Scientist: The target is the ATP synthase epsilon chain from a Thermoleophilia bacterium: MAEFTLFPAKVVTPEGIAFDGEVQQLEVTSSAGGLGILARRSPVVADLKMGHIRAQLADGSWKVWASAEGFAQASDSTATIVVEDAIALQDIVASTATEWAQTGRERLAAAGDDVAEAKAAAHEVAWGEHLLALQGTETLTKH

The starting minibinder is: SSAEEELRAEFFEKMRRLMREMKEELREYREEIEEGEGDEEELEEFARELARRLERLDEKMDEAIEEYAEALEELQ

Colleague: All structures and outcomes here are computed predictions, untested by experiment.

Scientist: The first round edits the binder with Glu4Arg/Leu26Ile. What happens?

Colleague: The pair is predicted to boost binding. Leu26, on the binder's first helix, rests against target Pro43. Isoleucine, which branches closer to the backbone, keeps that contact and adds target Val44. Position 4 has no consistent contact either way, so Ile26 is the likelier contributor, though it isn't tested alone. Both edits enter the parent sequence, the best design so far, on which each round builds.

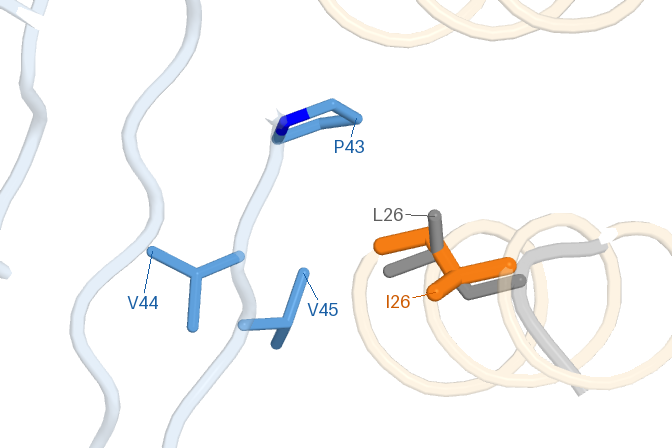
Leu26Ile beside target Pro43, Val44 and Val45, with the old side chain gray, the new one orange and the target blue. Here and below, any dashes link polar atoms that lie close in one sampled model; some don't hold up in repeat predictions, and the text doesn't count them.

Scientist: What about Phe12Ala/Met61Ile/Ile65Phe/Tyr68Ala?

Colleague: Predicted binding is much weaker, and the binder sits differently. Its Phe12 spans target Pro14, Val82, Val83 and Glu84, whereas alanine reaches only Pro14. On the second helix, Ile61 gives up target Phe71, Gln73 and Thr80, Phe65 trades target Val12 and Ile17 for Gly16, and Ala68 loses the hydrogen bond to the target's Pro14 backbone. No single loss can take the blame.

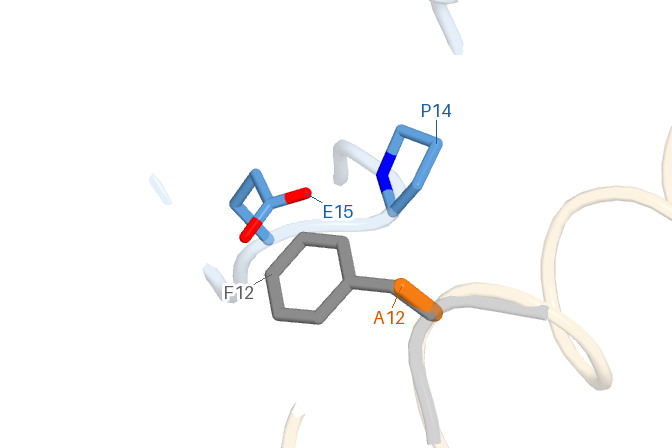
Phe12Ala near target Pro14 and Glu15, with the old binder overlaid on the new pose.

Scientist: How does Arg8Glu/Phe11Pro/Phe12Ile/Tyr68Trp fare?

Colleague: It is predicted to be very harmful. In the parent sequence, Arg8, Phe12 and Tyr68 surround target Pro14, while Phe11 meets target Val12. The variant cannot be placed reliably, so its contacts are unknown. Proline may also disturb the first helix, since it lacks a backbone hydrogen bond donor.

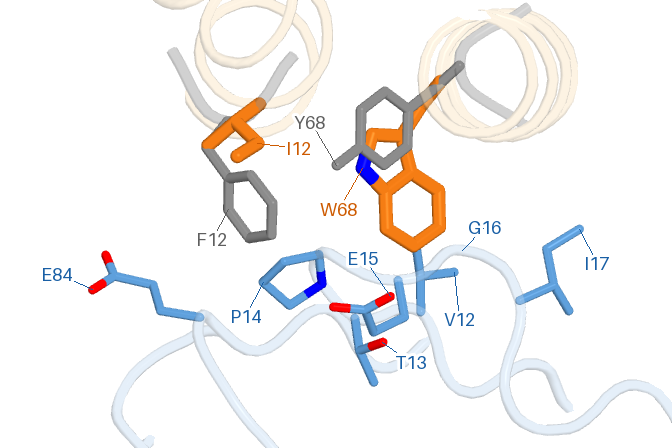
Phe12Ile/Tyr68Trp overlaid on the parent's pose, near target Val12 through Ile17 and Glu84.

Scientist: And Phe11Met/Met19Phe/Lys23Phe/Ile26Phe, all on the first helix?

Colleague: The modelled interaction gets far weaker, with no dependable bound arrangement. In the parent sequence, Met19 lies against target Val45 and Phe71, while Lys23 touches target Val45 and forms a salt bridge with target Asp47. Three new rigid rings may fit this surface poorly, but there are no contacts to confirm that.

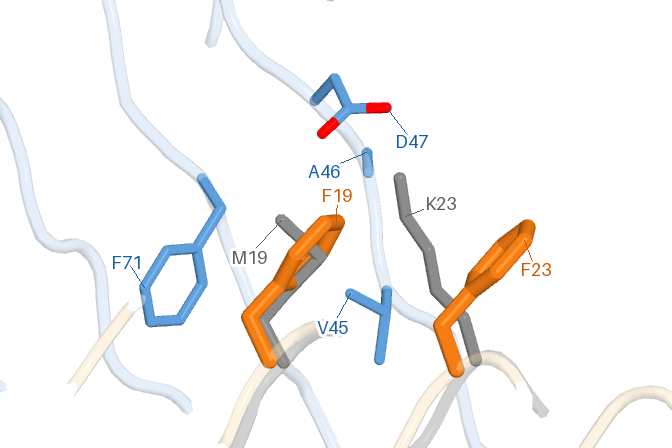
Met19Phe/Lys23Phe overlaid on the parent's pose, beside target Val45, Ala46, Asp47 and Phe71.

Scientist: What does Phe12Ile/Met19Ala do?

Colleague: It is predicted to diminish binding sharply. Ile12 only grazes target Pro14 and Glu84, and Ala19 keeps target Phe71 but loses Val45. The binder's Met15 and Ala69 also let go of target Val82 and Ile17, respectively. Both replacements are shorter, so they probably leave this hydrophobic surface less well covered.

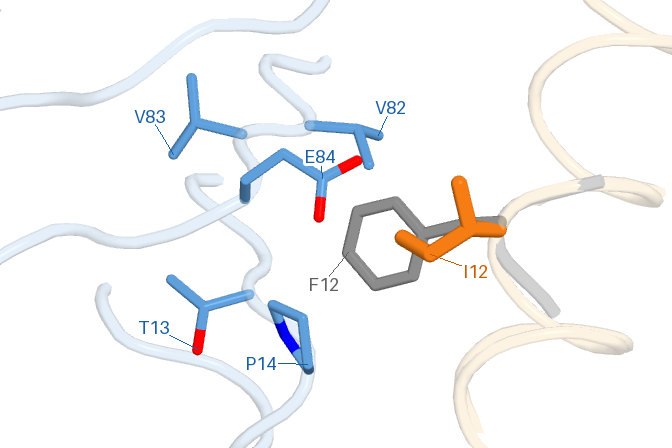
Phe12Ile among target Thr13, Pro14, Val82, Val83 and Glu84.

Scientist: What comes of Arg8Gly/Phe12Met/Lys23Asp/Met61Arg?

Colleague: Predicted binding is weaker. Met12 preserves phenylalanine's contacts, but Gly8 hardly reaches target Pro14, and Asp23 cannot form the salt bridge with target Asp47. Arg61 hydrogen bonds to target Gln73 while losing Phe71. Glycine's flexibility could also loosen the helix, though these effects can't be separated here.

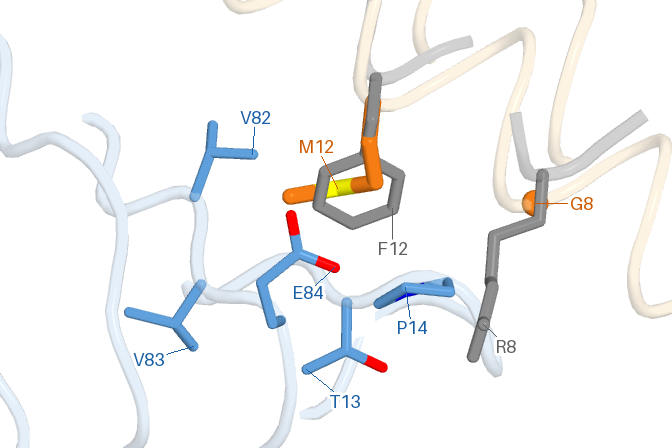
Arg8Gly/Phe12Met beside target Thr13, Pro14, Val82, Val83 and Glu84.

Scientist: Suppose the edits are Arg8Tyr/Tyr68Phe.

Colleague: The modelled interaction gets much weaker. Tyr8 gains contacts, including a hydrogen bond to the target's Val83 backbone, but binder Phe12 leaves target Pro14, Val83 and Glu84 and meets Phe71. Phe68 touches target Val12 and Pro14, yet lacks the hydroxyl for tyrosine's backbone hydrogen bond. The new contacts apparently don't make up for the old ones.

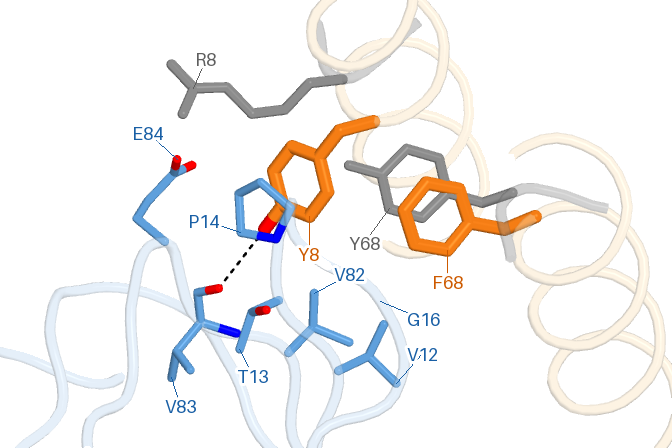
Arg8Tyr/Tyr68Phe with target residues including Val12, Pro14, Val83 and Glu84.

Scientist: How about Met19Leu/Ala69Ile?

Colleague: That pair is predicted to be harmful. Leu19 keeps target Val45 and Phe71, and Ile69 adds target Gly16 to Ile17, so the local contacts don't explain it. Elsewhere, binder Arg16 loses its salt bridge with target Glu84, and binder Ile65 loses target Ile17, suggesting that the new shapes disturb their neighbors.

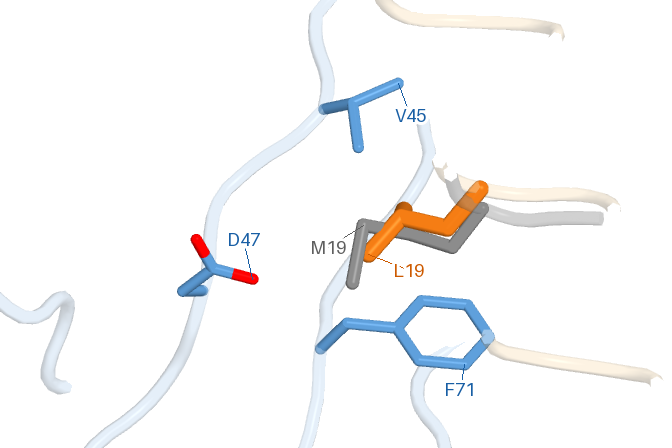
Met19Leu next to target Val45, Asp47 and Phe71.

Scientist: What is the result of Lys23Met/Tyr68Leu?

Colleague: Predicted binding is far weaker, and the binder's placement becomes uncertain. Methionine has no charge to pair with target Asp47, and leucine offers target Pro14 neither tyrosine's ring nor its hydroxyl. Earlier rounds make position 68 a suspect, without isolating it.

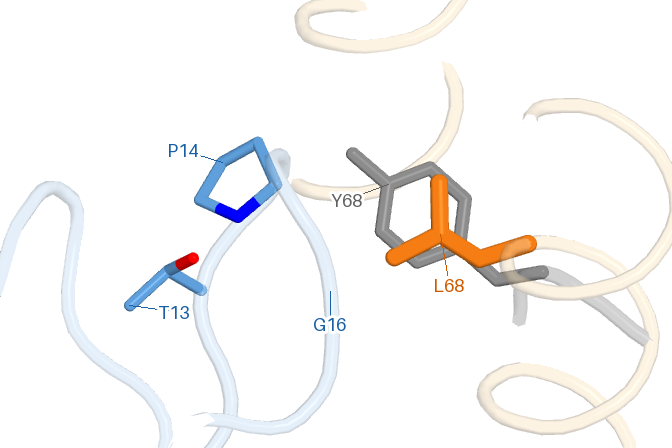
Tyr68Leu near target Thr13, Pro14 and Gly16.

Scientist: How does Phe11Lys/Ile26Met turn out?

Colleague: It is predicted to be very harmful, and the binder shifts on the target. Lys11 loses phenylalanine's contact with target Val12, probably because a charged side chain suits that nonpolar spot poorly. Met26 gives up target Val44 and only just reaches Pro43. Binder Arg8 also leaves target Pro14, and binder Phe12 loses target Val83 and Glu84.

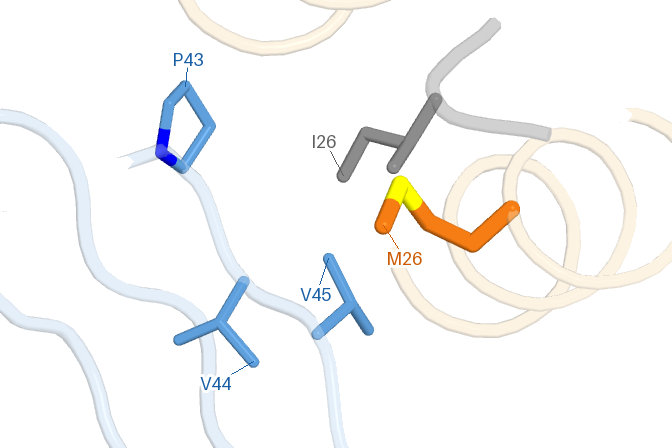
Ile26Met beside target Pro43, Val44 and Val45.

Scientist: And Arg16His/Tyr68Ile?

Colleague: These edits are predicted to diminish binding greatly, leaving no trustworthy pose. Histidine is shorter than arginine and mostly neutral, so it is a less likely partner for target Glu84. Isoleucine's side chain cannot hydrogen bond to the target's Pro14 backbone. Either could matter.

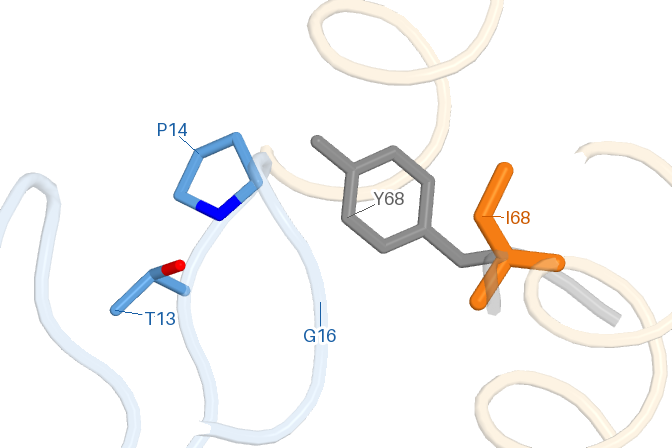
Tyr68Ile alongside target Thr13, Pro14 and Gly16.

Scientist: Where does Phe11Trp/Arg16Asn lead?

Colleague: The modelled interaction gets much weaker. The larger Trp11 extends beyond target Val12 to Thr13 and Pro14, while Asn16 loses the salt bridge with target Glu84 and merely brushes Phe71. Binder Ala69 and Leu72 also lose target Ile17 and Glu15, perhaps because tryptophan crowds the second helix.

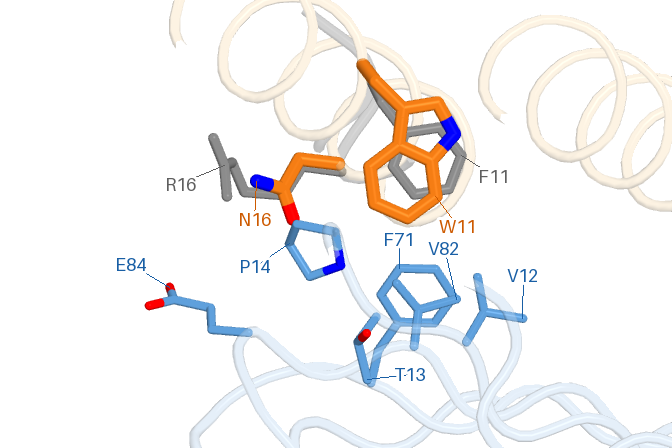
Phe11Trp/Arg16Asn with target Val12, Thr13, Pro14, Phe71, Val82 and Glu84.

Scientist: What happens with Asp62Ser/Ala69Gly, on the second helix?

Colleague: Predicted binding is weaker. Asp62 forms a salt bridge with target Lys10, and Ala69 sets its methyl group against target Ile17. Neither replacement holds a lasting contact, as expected from removing the charge and the methyl. Binder Met61 also loses target Phe71. The parent sequence still carries only the first round's edits.

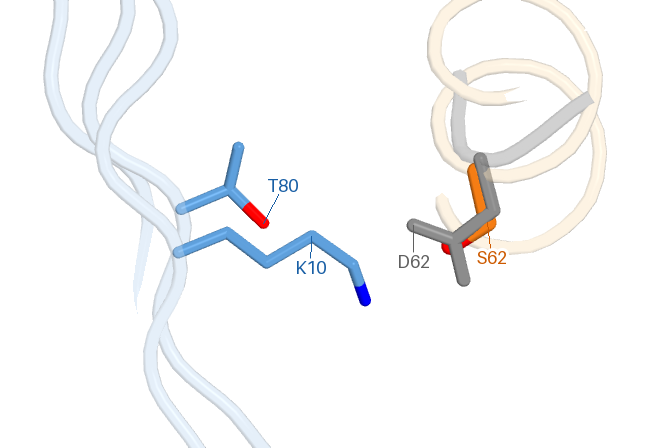
Asp62Ser near target Lys10 and Thr80.

Scientist: How does Phe12Met/Lys23Asp/Glu34Ala/Asp58Asn fare?

Colleague: The modelled interaction gets stronger, and all four edits join the parent sequence. Asp58 only skims target Gln73 and Thr78, whereas Asn58 hydrogen bonds to target Gln73 and Ser75. Its amide can both donate and accept, which plausibly suits that polar patch. Met12 retains target Pro14, Val82 and Glu84, Asp23 retains target Val45 without the salt bridge, and position 34 makes no regular contact. Binder Met19 moves from target Val45 toward Ala72 and Gln73.

Phe12Met/Lys23Asp also appears in the sixth round, where predicted binding is weaker, so the accompanying edits matter. Asn58 is a plausible contributor, but it isn't isolated.

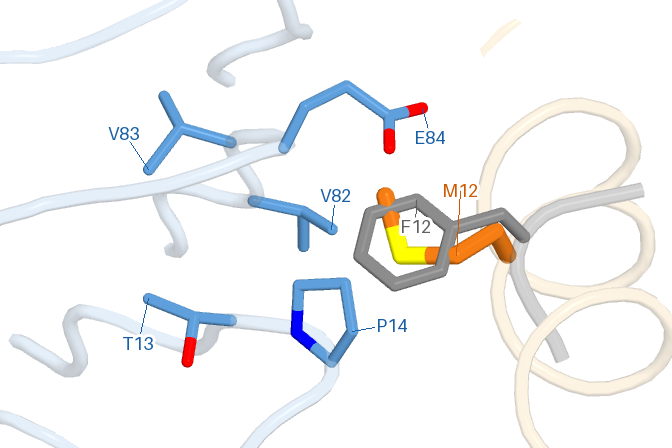
Phe12Met among target Thr13, Pro14, Val82, Val83 and Glu84.

Scientist: From that parent sequence, what does Arg16Lys/Met61Arg do?

Colleague: It is predicted to be very harmful. Lys16 touches target Phe71, as arginine does. Arg61 meets target Thr80 and hydrogen bonds to target Gln73, while binder Asn58 loses its own bond to that glutamine. Binder Met19 also loses target Ala72 and Thr80. The long, charged Arg61 may compete with its neighbors for the same patch.

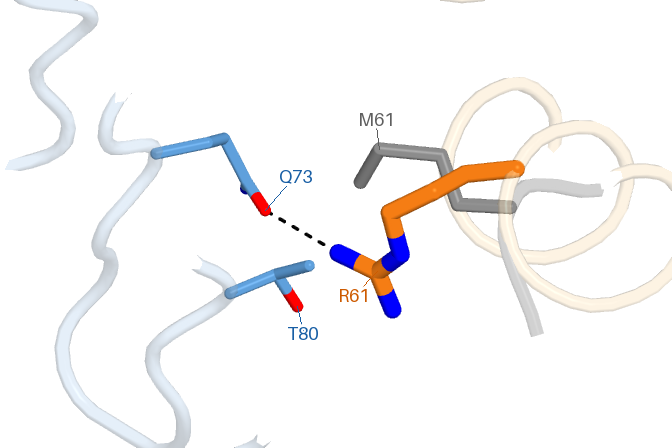
Met61Arg beside target Gln73 and Thr80.

Scientist: What about Glu55Gln/Asn58Tyr?

Colleague: The pair is predicted to diminish binding. Gln55 removes a negative charge near target Asp76, which should ease repulsion. However, bulky Tyr58 trades the hydrogen bonds with target Gln73 and Ser75 for packing and hydrogen bonding at Thr78. That exchange probably costs more than the charge relief returns.

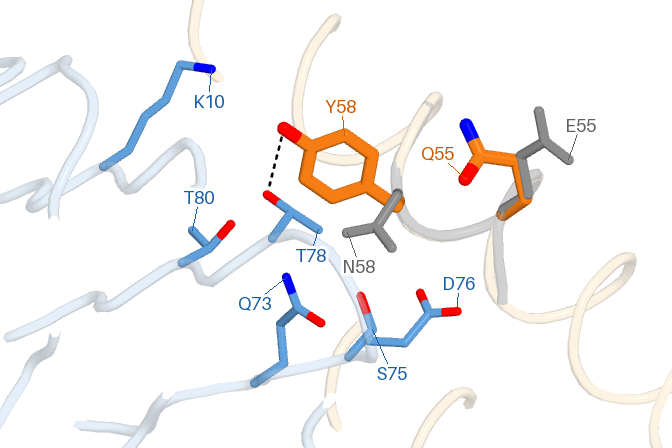
Glu55Gln/Asn58Tyr with target residues including Gln73, Ser75, Asp76 and Thr78.

Scientist: And Ile65Asp/Leu72Ser?

Colleague: Predicted binding is much weaker. Ile65 nestles against target Val12 and Ile17, which aspartate scarcely reaches. A charged group is costly to strip of water and probably suits those nonpolar residues poorly. Ser72 also loses leucine's light contact with the target's Pro14 to Gly16 loop.

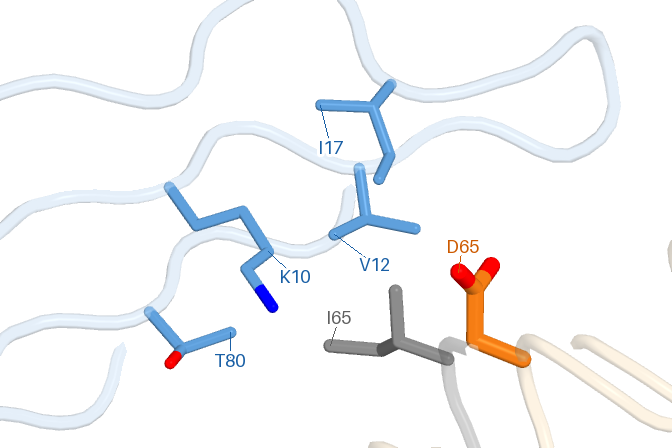
Ile65Asp near target Lys10, Val12, Ile17 and Thr80.

Scientist: Which design is best overall?

Colleague: The one carrying Glu4Arg/Phe12Met/Lys23Asp/Leu26Ile/Glu34Ala/Asp58Asn, whose predicted binding is much stronger than the starting design's, with a confidently modelled interface. Its sequence is: SSAREELRAEFMEKMRRLMREMDEEIREYREEIAEGEGDEEELEEFARELARRLERLNEKMDEAIEEYAEALEELQ

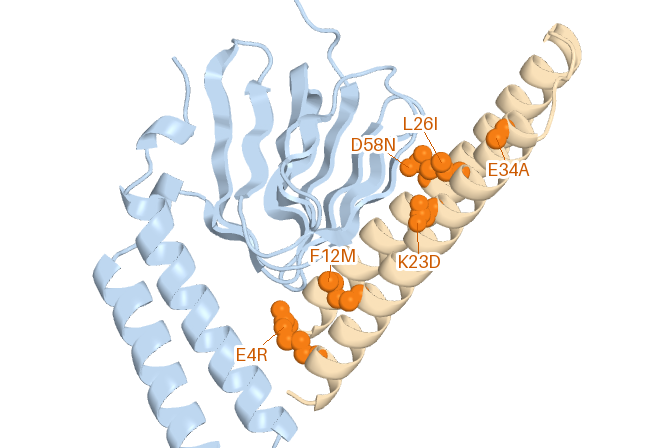
The whole final complex, with the target pale blue, the binder pale orange and side chains that differ from the start as orange spheres.

Scientist: What does this target want from a binder?

Colleague: The predictions favor hydrophobic coverage with well-placed polar partners, though every round combines edits, so individual preferences are inferences. Around target Pro14, they favor binder Arg8, methionine or phenylalanine at 12, and Tyr68 with its backbone hydrogen bond. Binder Phe11 and Ile65 cover target Val12, flexible Met19 lies across target Phe71 to Gln73, and Ile26 fits target Pro43 and Val44. Among polar residues, they favor a compact amide at binder position 58 for target Gln73 and Ser75, and an acid at 62 for target Lys10.

They argue against replacing the binder's Tyr68 or Arg16, putting short side chains at 12 or 19, placing charges at 11, 61 or 65, and crowding the first helix with extra rings. A new contact is not enough to boost predicted binding when it comes at the expense of well-fitted neighbors.